# Recognizing a helical surface of Caulobacterales GpW

A surface rich in alanine and serine offers a binding partner little to grip. This site on the GpW protein from Caulobacterales poses that problem: a stretch of mostly small residues ends one helix, and isoleucines and charged side chains lie alongside. Here a 76-residue minibinder must accommodate nonpolar, polar and charged groups at close quarters.

Target sequence: MTEAELNAGIDALTAAIASGELKVSYAGRTVEYRSIDELIRARDVLRGDLGRLSSNGVQRSRIIKTTVLM

Starting binder sequence: MPIPKKAAIILKAADKNPGPFGNLRKKVEKALTTAQQGQTKTAETIVDKFVKNFKKNAKKMDDNPAKKLAKELDKA

A model of the two together, with the target as the first chain:
């Protein structure tokens, strides 16, 4: 998934958690989840994917690299 | 007829955070439209149910915008 698709999915899942809606559409797909806990887990997966893309392709200017790059 | 206070709080929060609160905005707007069609007490009751459910889910979300909205709704 692209960074834009991951962000859209995270937003859609966040809105669903806040409202209690279990049916979520993002990236051209519609998924019905079983619970709020499942929505949270799905969002955590997408957030992890987003973090891996940011680490691999683009470094954010506010990332502190001193400790990591020793 | 005046908009329920908690409905106004949700709509204001959704203006600042349209992604996270977009579904809540839609639910509140639908409830207000229904109330304008002759069921004025029903909007407040429906919005109270949305608030109760949101506060429960906000504890699971652990998101700063959701924590702030939950606090504002508690004050109302």

All structures and binding effects described here are computed, and none is measured. Each variant is built from, and compared with, the best design so far, called the parent sequence. Residues belong to the binder unless identified as the target's.

## 1. K27V

If the binder undergoes K27V, its complex with the target is predicted to form far less readily. Lys27, in helix 2, hydrogen-bonds to the backbone of target Ser19. Valine cannot supply that bond and is less comfortable in a helix, either of which may explain why the variant finds no reliable binding position.

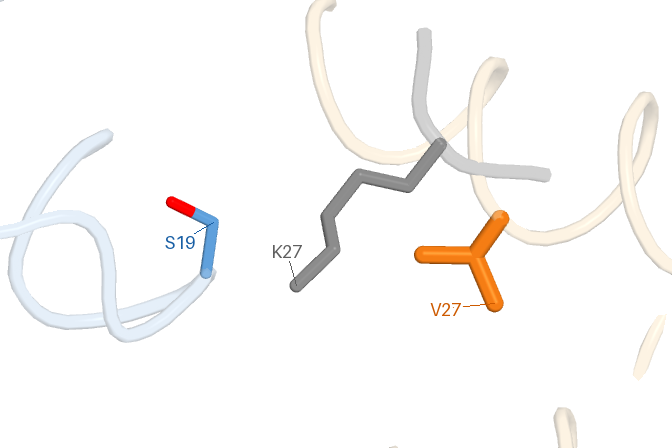
K27V beside target Ser19, with the old side chain in gray, the new one in orange and target residues in blue. Each close-up shows one of several predicted models, with close polar atoms joined by dashes; the text follows the consensus of the predictions, so the two can differ.

## 2. F21W+F54Q+M61A

Were the binder to take on F21W+F54Q+M61A, the expected result would be a large loss of binding. Loop residue Phe21 grazes target Ala18, while Phe54 and Met61 in helix 3 rest against it. Met61 also meets target Ile17, and its backbone hydrogen-bonds to target Arg43. The variant has no well-defined placement, perhaps because it thins this nonpolar cover, although the three effects cannot be separated.

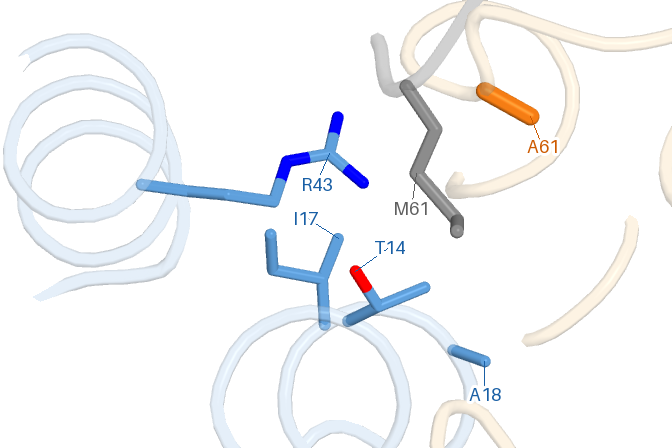
M61A, superposed on the parent complex, with target Thr14, Ile17, Ala18 and Arg43.

## 3. D63E

For D63E, the prediction is essentially no change from the parent sequence, which is retained. Glutamate preserves the salt bridges that loop residue Asp63 makes with target Arg43 and Arg47. Asp62 gains a bridge to target Arg47, possibly offsetting the lost hydrogen bonds between Asn23 and target Ser19 and between the Met61 backbone and target Arg43.

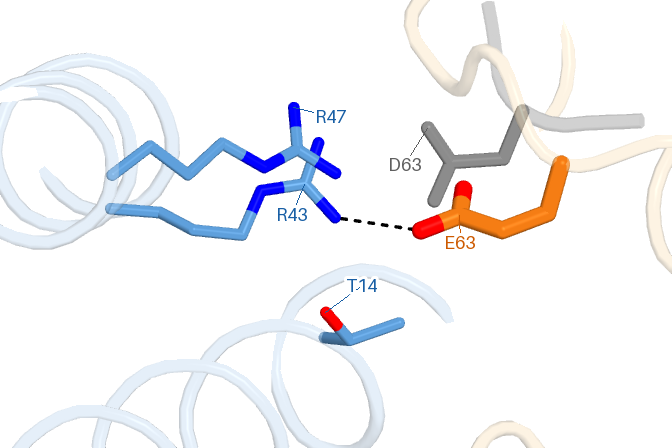
D63E with target Thr14, Arg43 and Arg47.

## 4. L24E+N53A+N57Q

L24E+N53A+N57Q amounts to a large predicted loss for binding. Leu24 in helix 2 covers target Ala18 and Ser19, while Asn53 and Asn57 in helix 3 hydrogen-bond to the target backbone at Ser19 and Ile17, respectively. No dependable complex emerges for the variant. A carboxylate at a packed position could be responsible, as could the altered hydrogen-bonding groups.

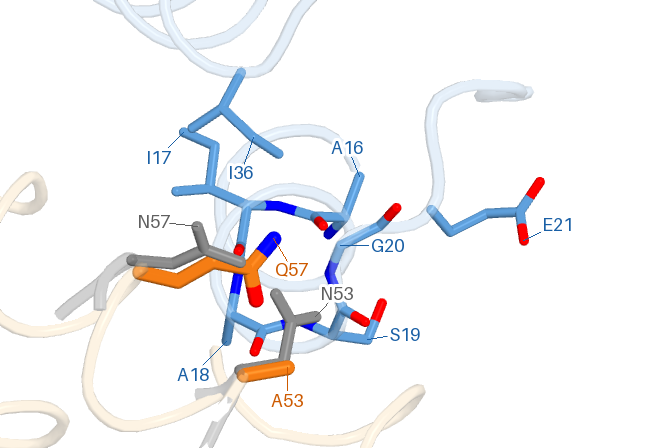
N57Q and N53A, superposed on the parent complex, with target Ala16 through Glu21 and Ile36.

## 5. M61Y

When M61Y is introduced into the parent sequence, predicted binding declines steeply. The flexible Met61 side chain fits against target Ile17 and Ala18, whereas the tyrosine variant cannot be placed with confidence. A rigid ring bearing a hydroxyl probably suits this small nonpolar patch poorly.

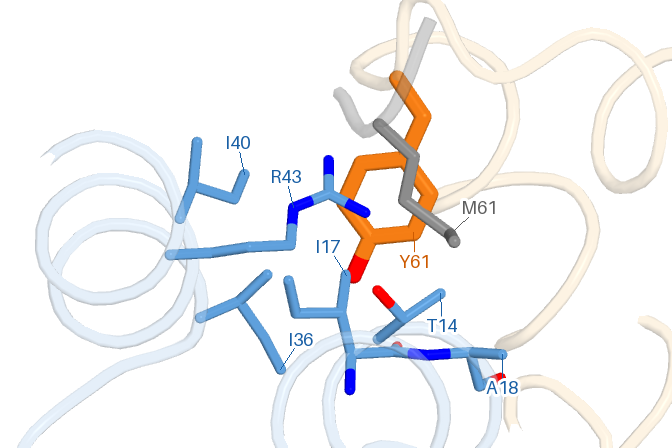
M61Y, superposed on the parent complex, with target residues including Ile17, Ala18 and Arg43.

## 6. G22L+F50I+N64K

G22L+F50I+N64K versus the parent sequence: the predicted advantage goes to the variant, which becomes the new parent. None of the replaced residues, in helices 2, 3 and 4, touches the target consistently. Afterward only Leu22 does so, brushing target Ala15, and Lys60 loses its contact with target Ile40. These contacts do not explain the gain. Replacing glycine may steady helix 2, but no variant isolates that effect.

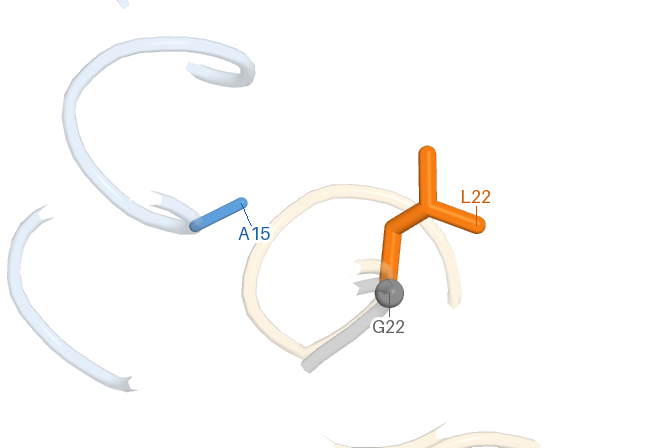
G22L with target Ala15.

## 7. N53P+F54Q+K60E

If the binder undergoes N53P+F54Q+K60E, the complex is expected to form far less readily. In the parent, Asn53 bonds to the backbone of target Ser19, Phe54 lies against target Ala18, and Lys60 pairs with target Asp37. The variant's binding geometry is unresolved, and each substitution is suspect: proline can disrupt helix 3, glutamine removes an aromatic surface, and glutamate would face a like charge.

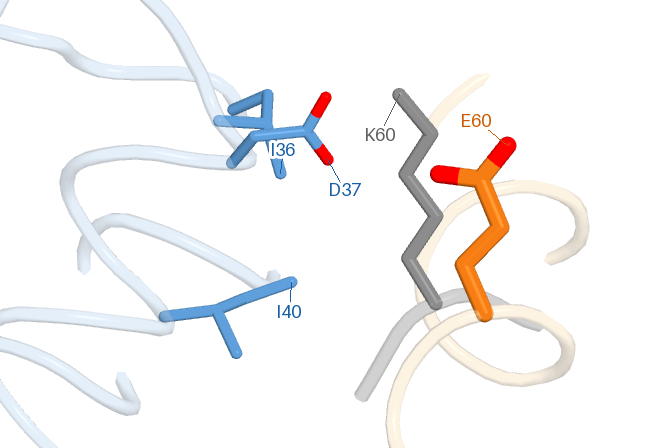
K60E, superposed on the parent complex, with target Ile36, Asp37 and Ile40.

## 8. P20W

Were the binder to take on P20W, the result would be a loss of predicted binding. Both Pro20 and its replacement lean against target Thr14, so the contacts leave the decline unexplained. Proline may hold this loop in a useful shape that tryptophan does not maintain.

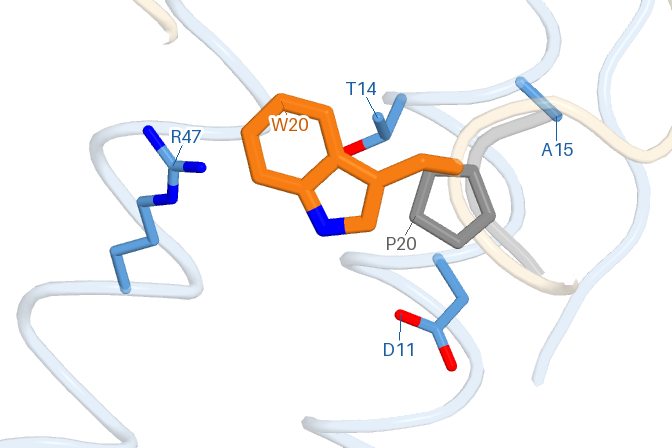
P20W with target Asp11, Thr14, Ala15 and Arg47.

## 9. G19S+M61Y+D63E

For G19S+M61Y+D63E, the prediction is a large regression from the parent sequence. Loop residue Gly19 skims target Asp11 and Ala15, Met61 covers target Ile17 and Ala18, and Asp63 pairs with the target's arginines. The variant has no convincing bound arrangement. The earlier single substitutions point toward M61Y more than D63E, while the role of G19S is unknown.

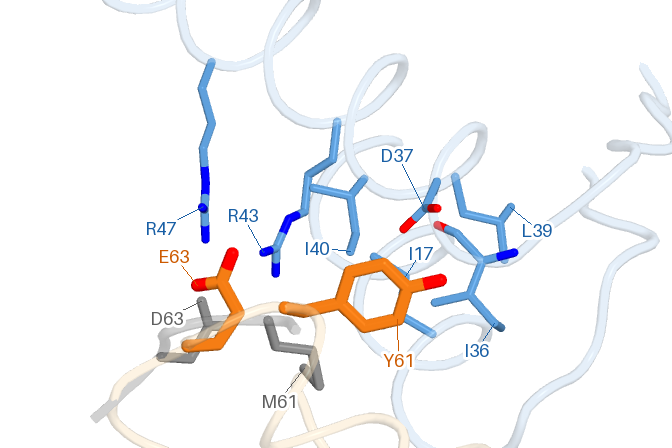
M61Y and D63E, superposed on the parent complex, with target residues including Ile17, Ile40, Arg43 and Arg47.

## 10. M61Q

M61Q represents a large loss for modelled binding. Glutamine resembles methionine in length and flexibility, yet the fit against target Ile17 and Ala18 gives way to an uncertain placement. Its amide would be costly to remove from water. Together with M61Y, this suggests that the position needs a side chain both pliable and nonpolar.

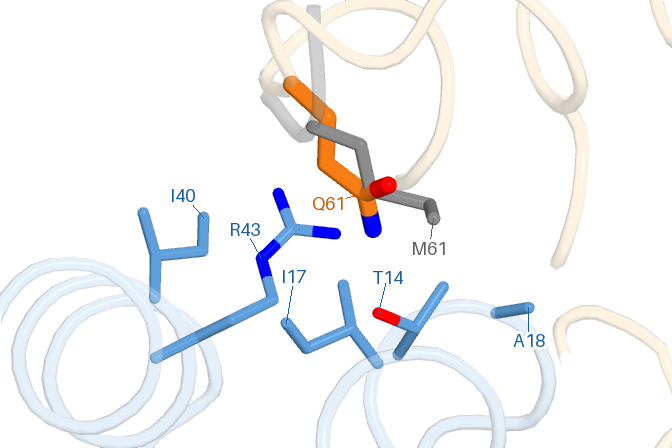
M61Q, superposed on the parent complex, with target Thr14, Ile17, Ala18, Ile40 and Arg43.

## 11. N57F

When N57F is introduced, predicted binding falls sharply. Asn57 nestles against target Ile17 and Ile36 and hydrogen-bonds to the backbone of the former. Phenylalanine leaves no reliable complex despite these hydrophobic neighbors, probably because it cannot make that bond, needs more room, or both.

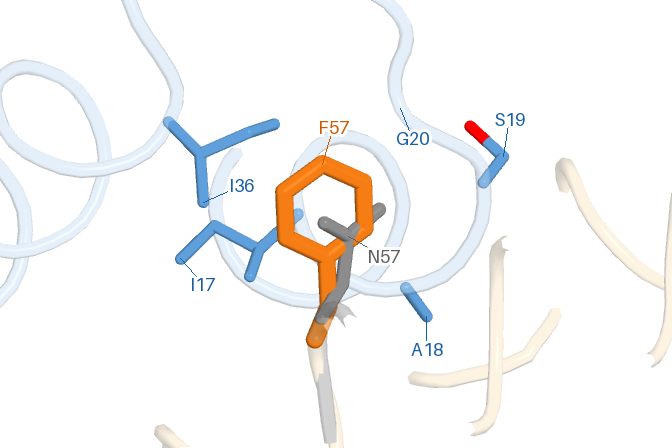
N57F, superposed on the parent complex, with target Ile17 through Gly20 and Ile36.

## 12. G19W+L24E+N57F

G19W+L24E+N57F versus the parent sequence: a large predicted advantage to the parent. The variant's position on the target is undetermined, as with N57F alone, which could account for the result. Tryptophan may also crowd target Asp11 and Ala15, and glutamate brings charge to where Leu24 covers target Ala18 and Ser19.

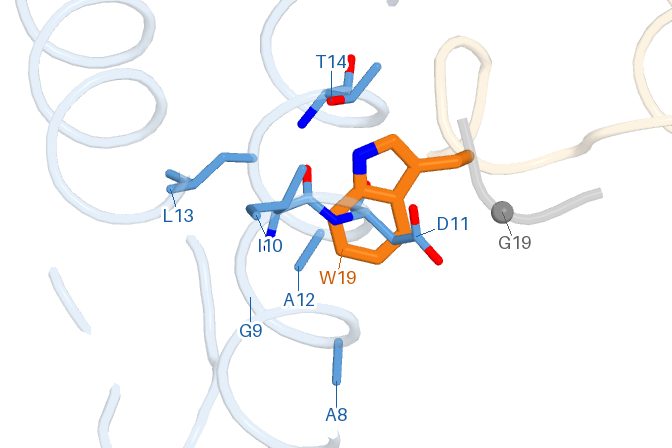
G19W, superposed on the parent complex, with target Ala8 through Thr14.

## 13. N53I

If the binder undergoes N53I, the complex is predicted to form more readily, and the substitution is carried forward. The hydrogen bond from Asn53 to the backbone of target Ser19 gives way to light contact with target Ser19 and Gly20, while Lys60 regains target Ile40. That bond appears dispensable. Isoleucine may support helix 3 better or shed water more easily.

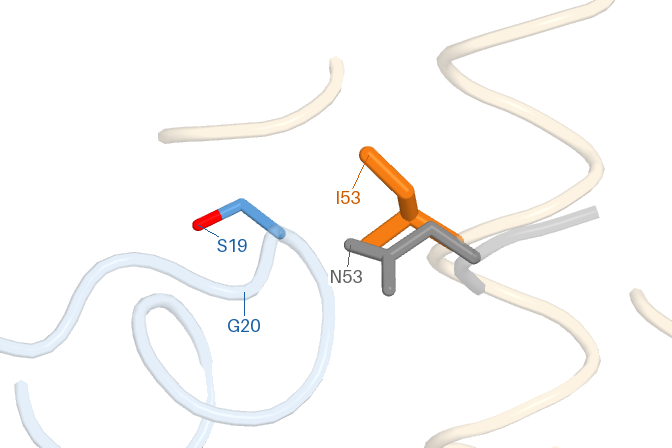
N53I with target Ser19 and Gly20.

## 14. D63S

Were the binder to take on D63S, predicted binding would be about the same, so the parent sequence stands. Serine gives up the salt bridges to target Arg43 and Arg47. Pro20 also loses its packing with target Thr14, Lys27 its bond to target Ser19, and Lys60 its bridge to target Asp37. In apparent compensation, Asp62 pairs with target Arg47, Met61 reaches target Thr14, and the Lys60 backbone bonds to target Arg43.

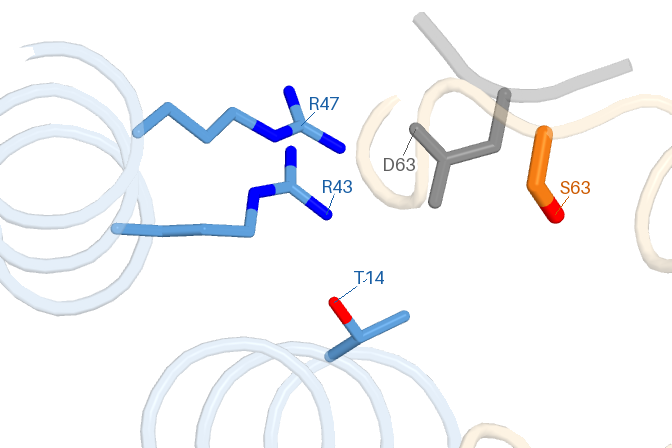
D63S with target Thr14, Arg43 and Arg47.

## 15. N23S

For N23S, the computed outcome is a large regression. In the current parent, Asn23 of helix 2 sits against target Ala15 and hydrogen-bonds to target Ser19 and Glu21. Serine keeps the packing but loses the bonds, suggesting that its short hydroxyl side chain lacks the amide's reach.

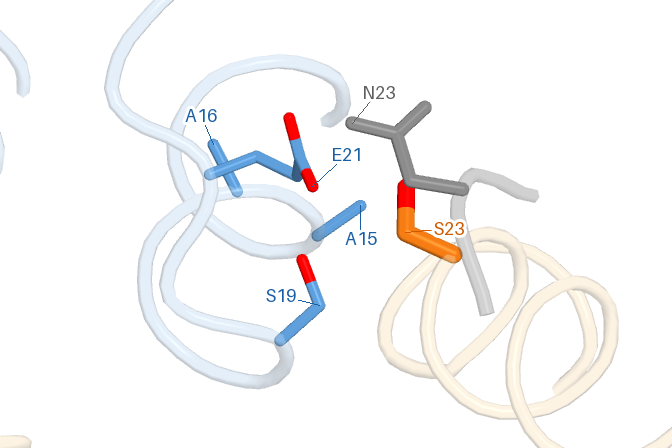
N23S with target Ala15, Ala16, Ser19 and Glu21.

## 16. N23L+D62L+D63E

N23L+D62L+D63E amounts to a heavy loss for predicted binding. Leu23 touches target Ala15 and Ala16 but cannot make the asparagine's hydrogen bonds, and Leu24 loses its hold on target Ala18 and Ser19. Position 62 has no persistent contact before or after, and Glu63 keeps the salt bridges. Position 23 is thus the likeliest cause, consistent with N23S, though it is not isolated here.

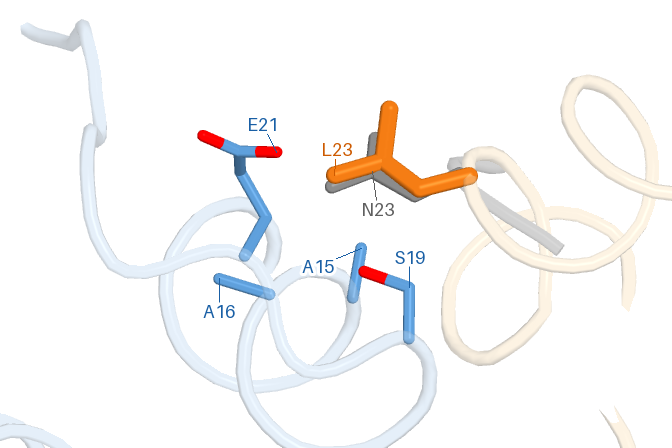
N23L with target Ala15, Ala16, Ser19 and Glu21.

## 17. D63I

When D63I is introduced, predicted binding improves, and the variant becomes the parent sequence. Ile63 trades the salt bridges to target Arg43 and Arg47 for glancing contact with target Thr14 and Arg47. Pro20 now reaches target Asp11, Met61 reaches target Thr14, and the Lys60 backbone bonds to target Arg43. Meanwhile Lys27 loses its bond to target Ser19, Asn57 its contact with target Ile36, and Lys60 its bridge to target Asp37.

Serine produces a similar rearrangement without a gain, so removing the charge seems insufficient. Isoleucine may help by adding nonpolar surface while keeping Pro20 engaged.

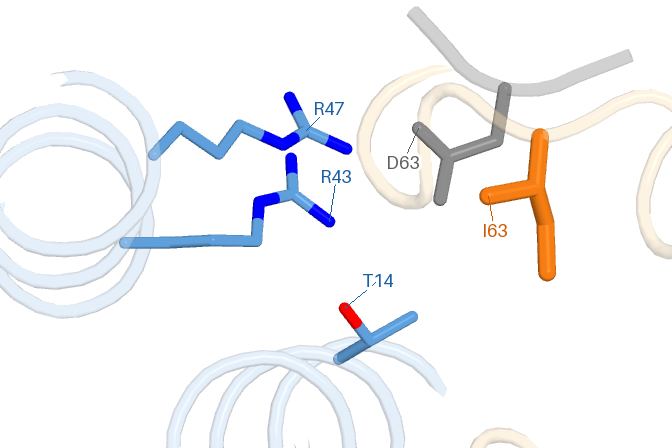
D63I with target Thr14, Arg43 and Arg47.

## 18. D62W

D62W versus the parent sequence: the parent holds a large predicted advantage. With isoleucine at 63, loop residue Asp62 now forms the salt bridge to target Arg47. Tryptophan merely brushes target Arg43, and Pro20 loses contact with target Asp11. Removing the loop's remaining carboxylate plausibly accounts for the decline, though added bulk may contribute.

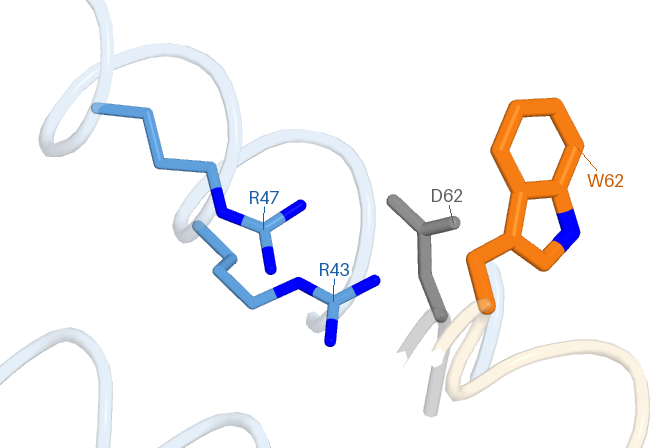
D62W with target Arg43 and Arg47.

## 19. G19L+N57R+K60Y

If the binder undergoes G19L+N57R+K60Y, the complex is predicted to form far less readily. In the parent, Gly19 skims target Asp11 and Ala15, Asn57 holds target Ile17, and Lys60 engages target Ile40 and Arg43. In the variant the binder shifts, none of the new residues makes lasting contact, and Pro20 leaves target Asp11 and Thr14. The bulkier side chains may not fit the original arrangement, but their individual effects are unknown.

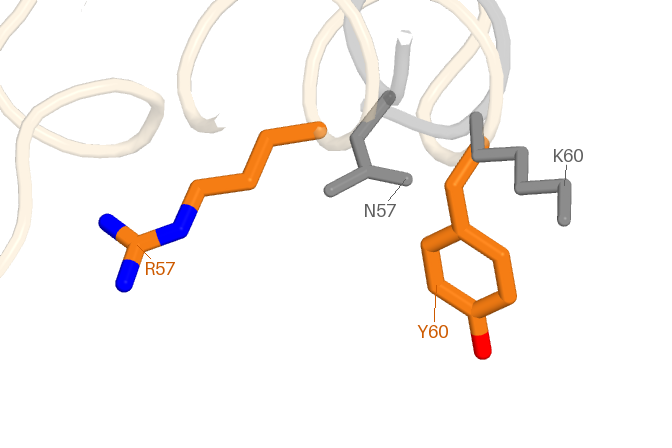
K60Y and N57R, with the parent binder superposed on the variant's position and no target residue near enough to draw.

## What the site asks of a binder

The best design carries G22L+F50I+N53I+D63I+N64K. It is predicted to bind far better than the starting sequence, with a confidently modelled interface.

Final binder sequence: MPIPKKAAIILKAADKNPGPFLNLRKKVEKALTTAQQGQTKTAETIVDKIVKIFKKNAKKMDIKPAKKLAKELDKA

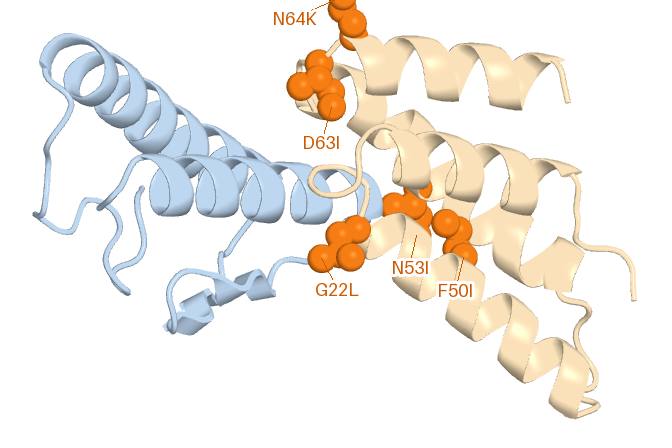
The whole final complex, with the target in pale blue, the binder in pale orange and side chains that differ from the start as orange spheres.

The predictions favor a fitted nonpolar cover over target Ile17 and Ala18, supplied by Met61 with Leu24 and Phe54 beside it. The evidence is strongest for flexible, nonpolar Met61, since the other two are changed only in combinations. Around this cover they favor asparagine at 23 and 57, hydrogen-bonding to target Ser19 and the backbone of target Ile17. Proline at 20 suits target Asp11 and Thr14, and long lysine side chains at 27 and 60 lie against target Ser19 and Ile40, although Lys60 is never changed alone.

At the margins, the predictions favor isoleucine at 53 and 63, with Asp62 supplying a carboxylate for target Arg47. They argue against tyrosine or glutamine at 61, large aromatic groups at 20, 57 or 62, valine at 27, and loss of the amide at 23. Polar contacts are best judged individually on this surface: those of Asn53 and Asp63 can be given up with a predicted gain, while every variant that replaces Asn23 or Asn57 is predicted to bind far worse.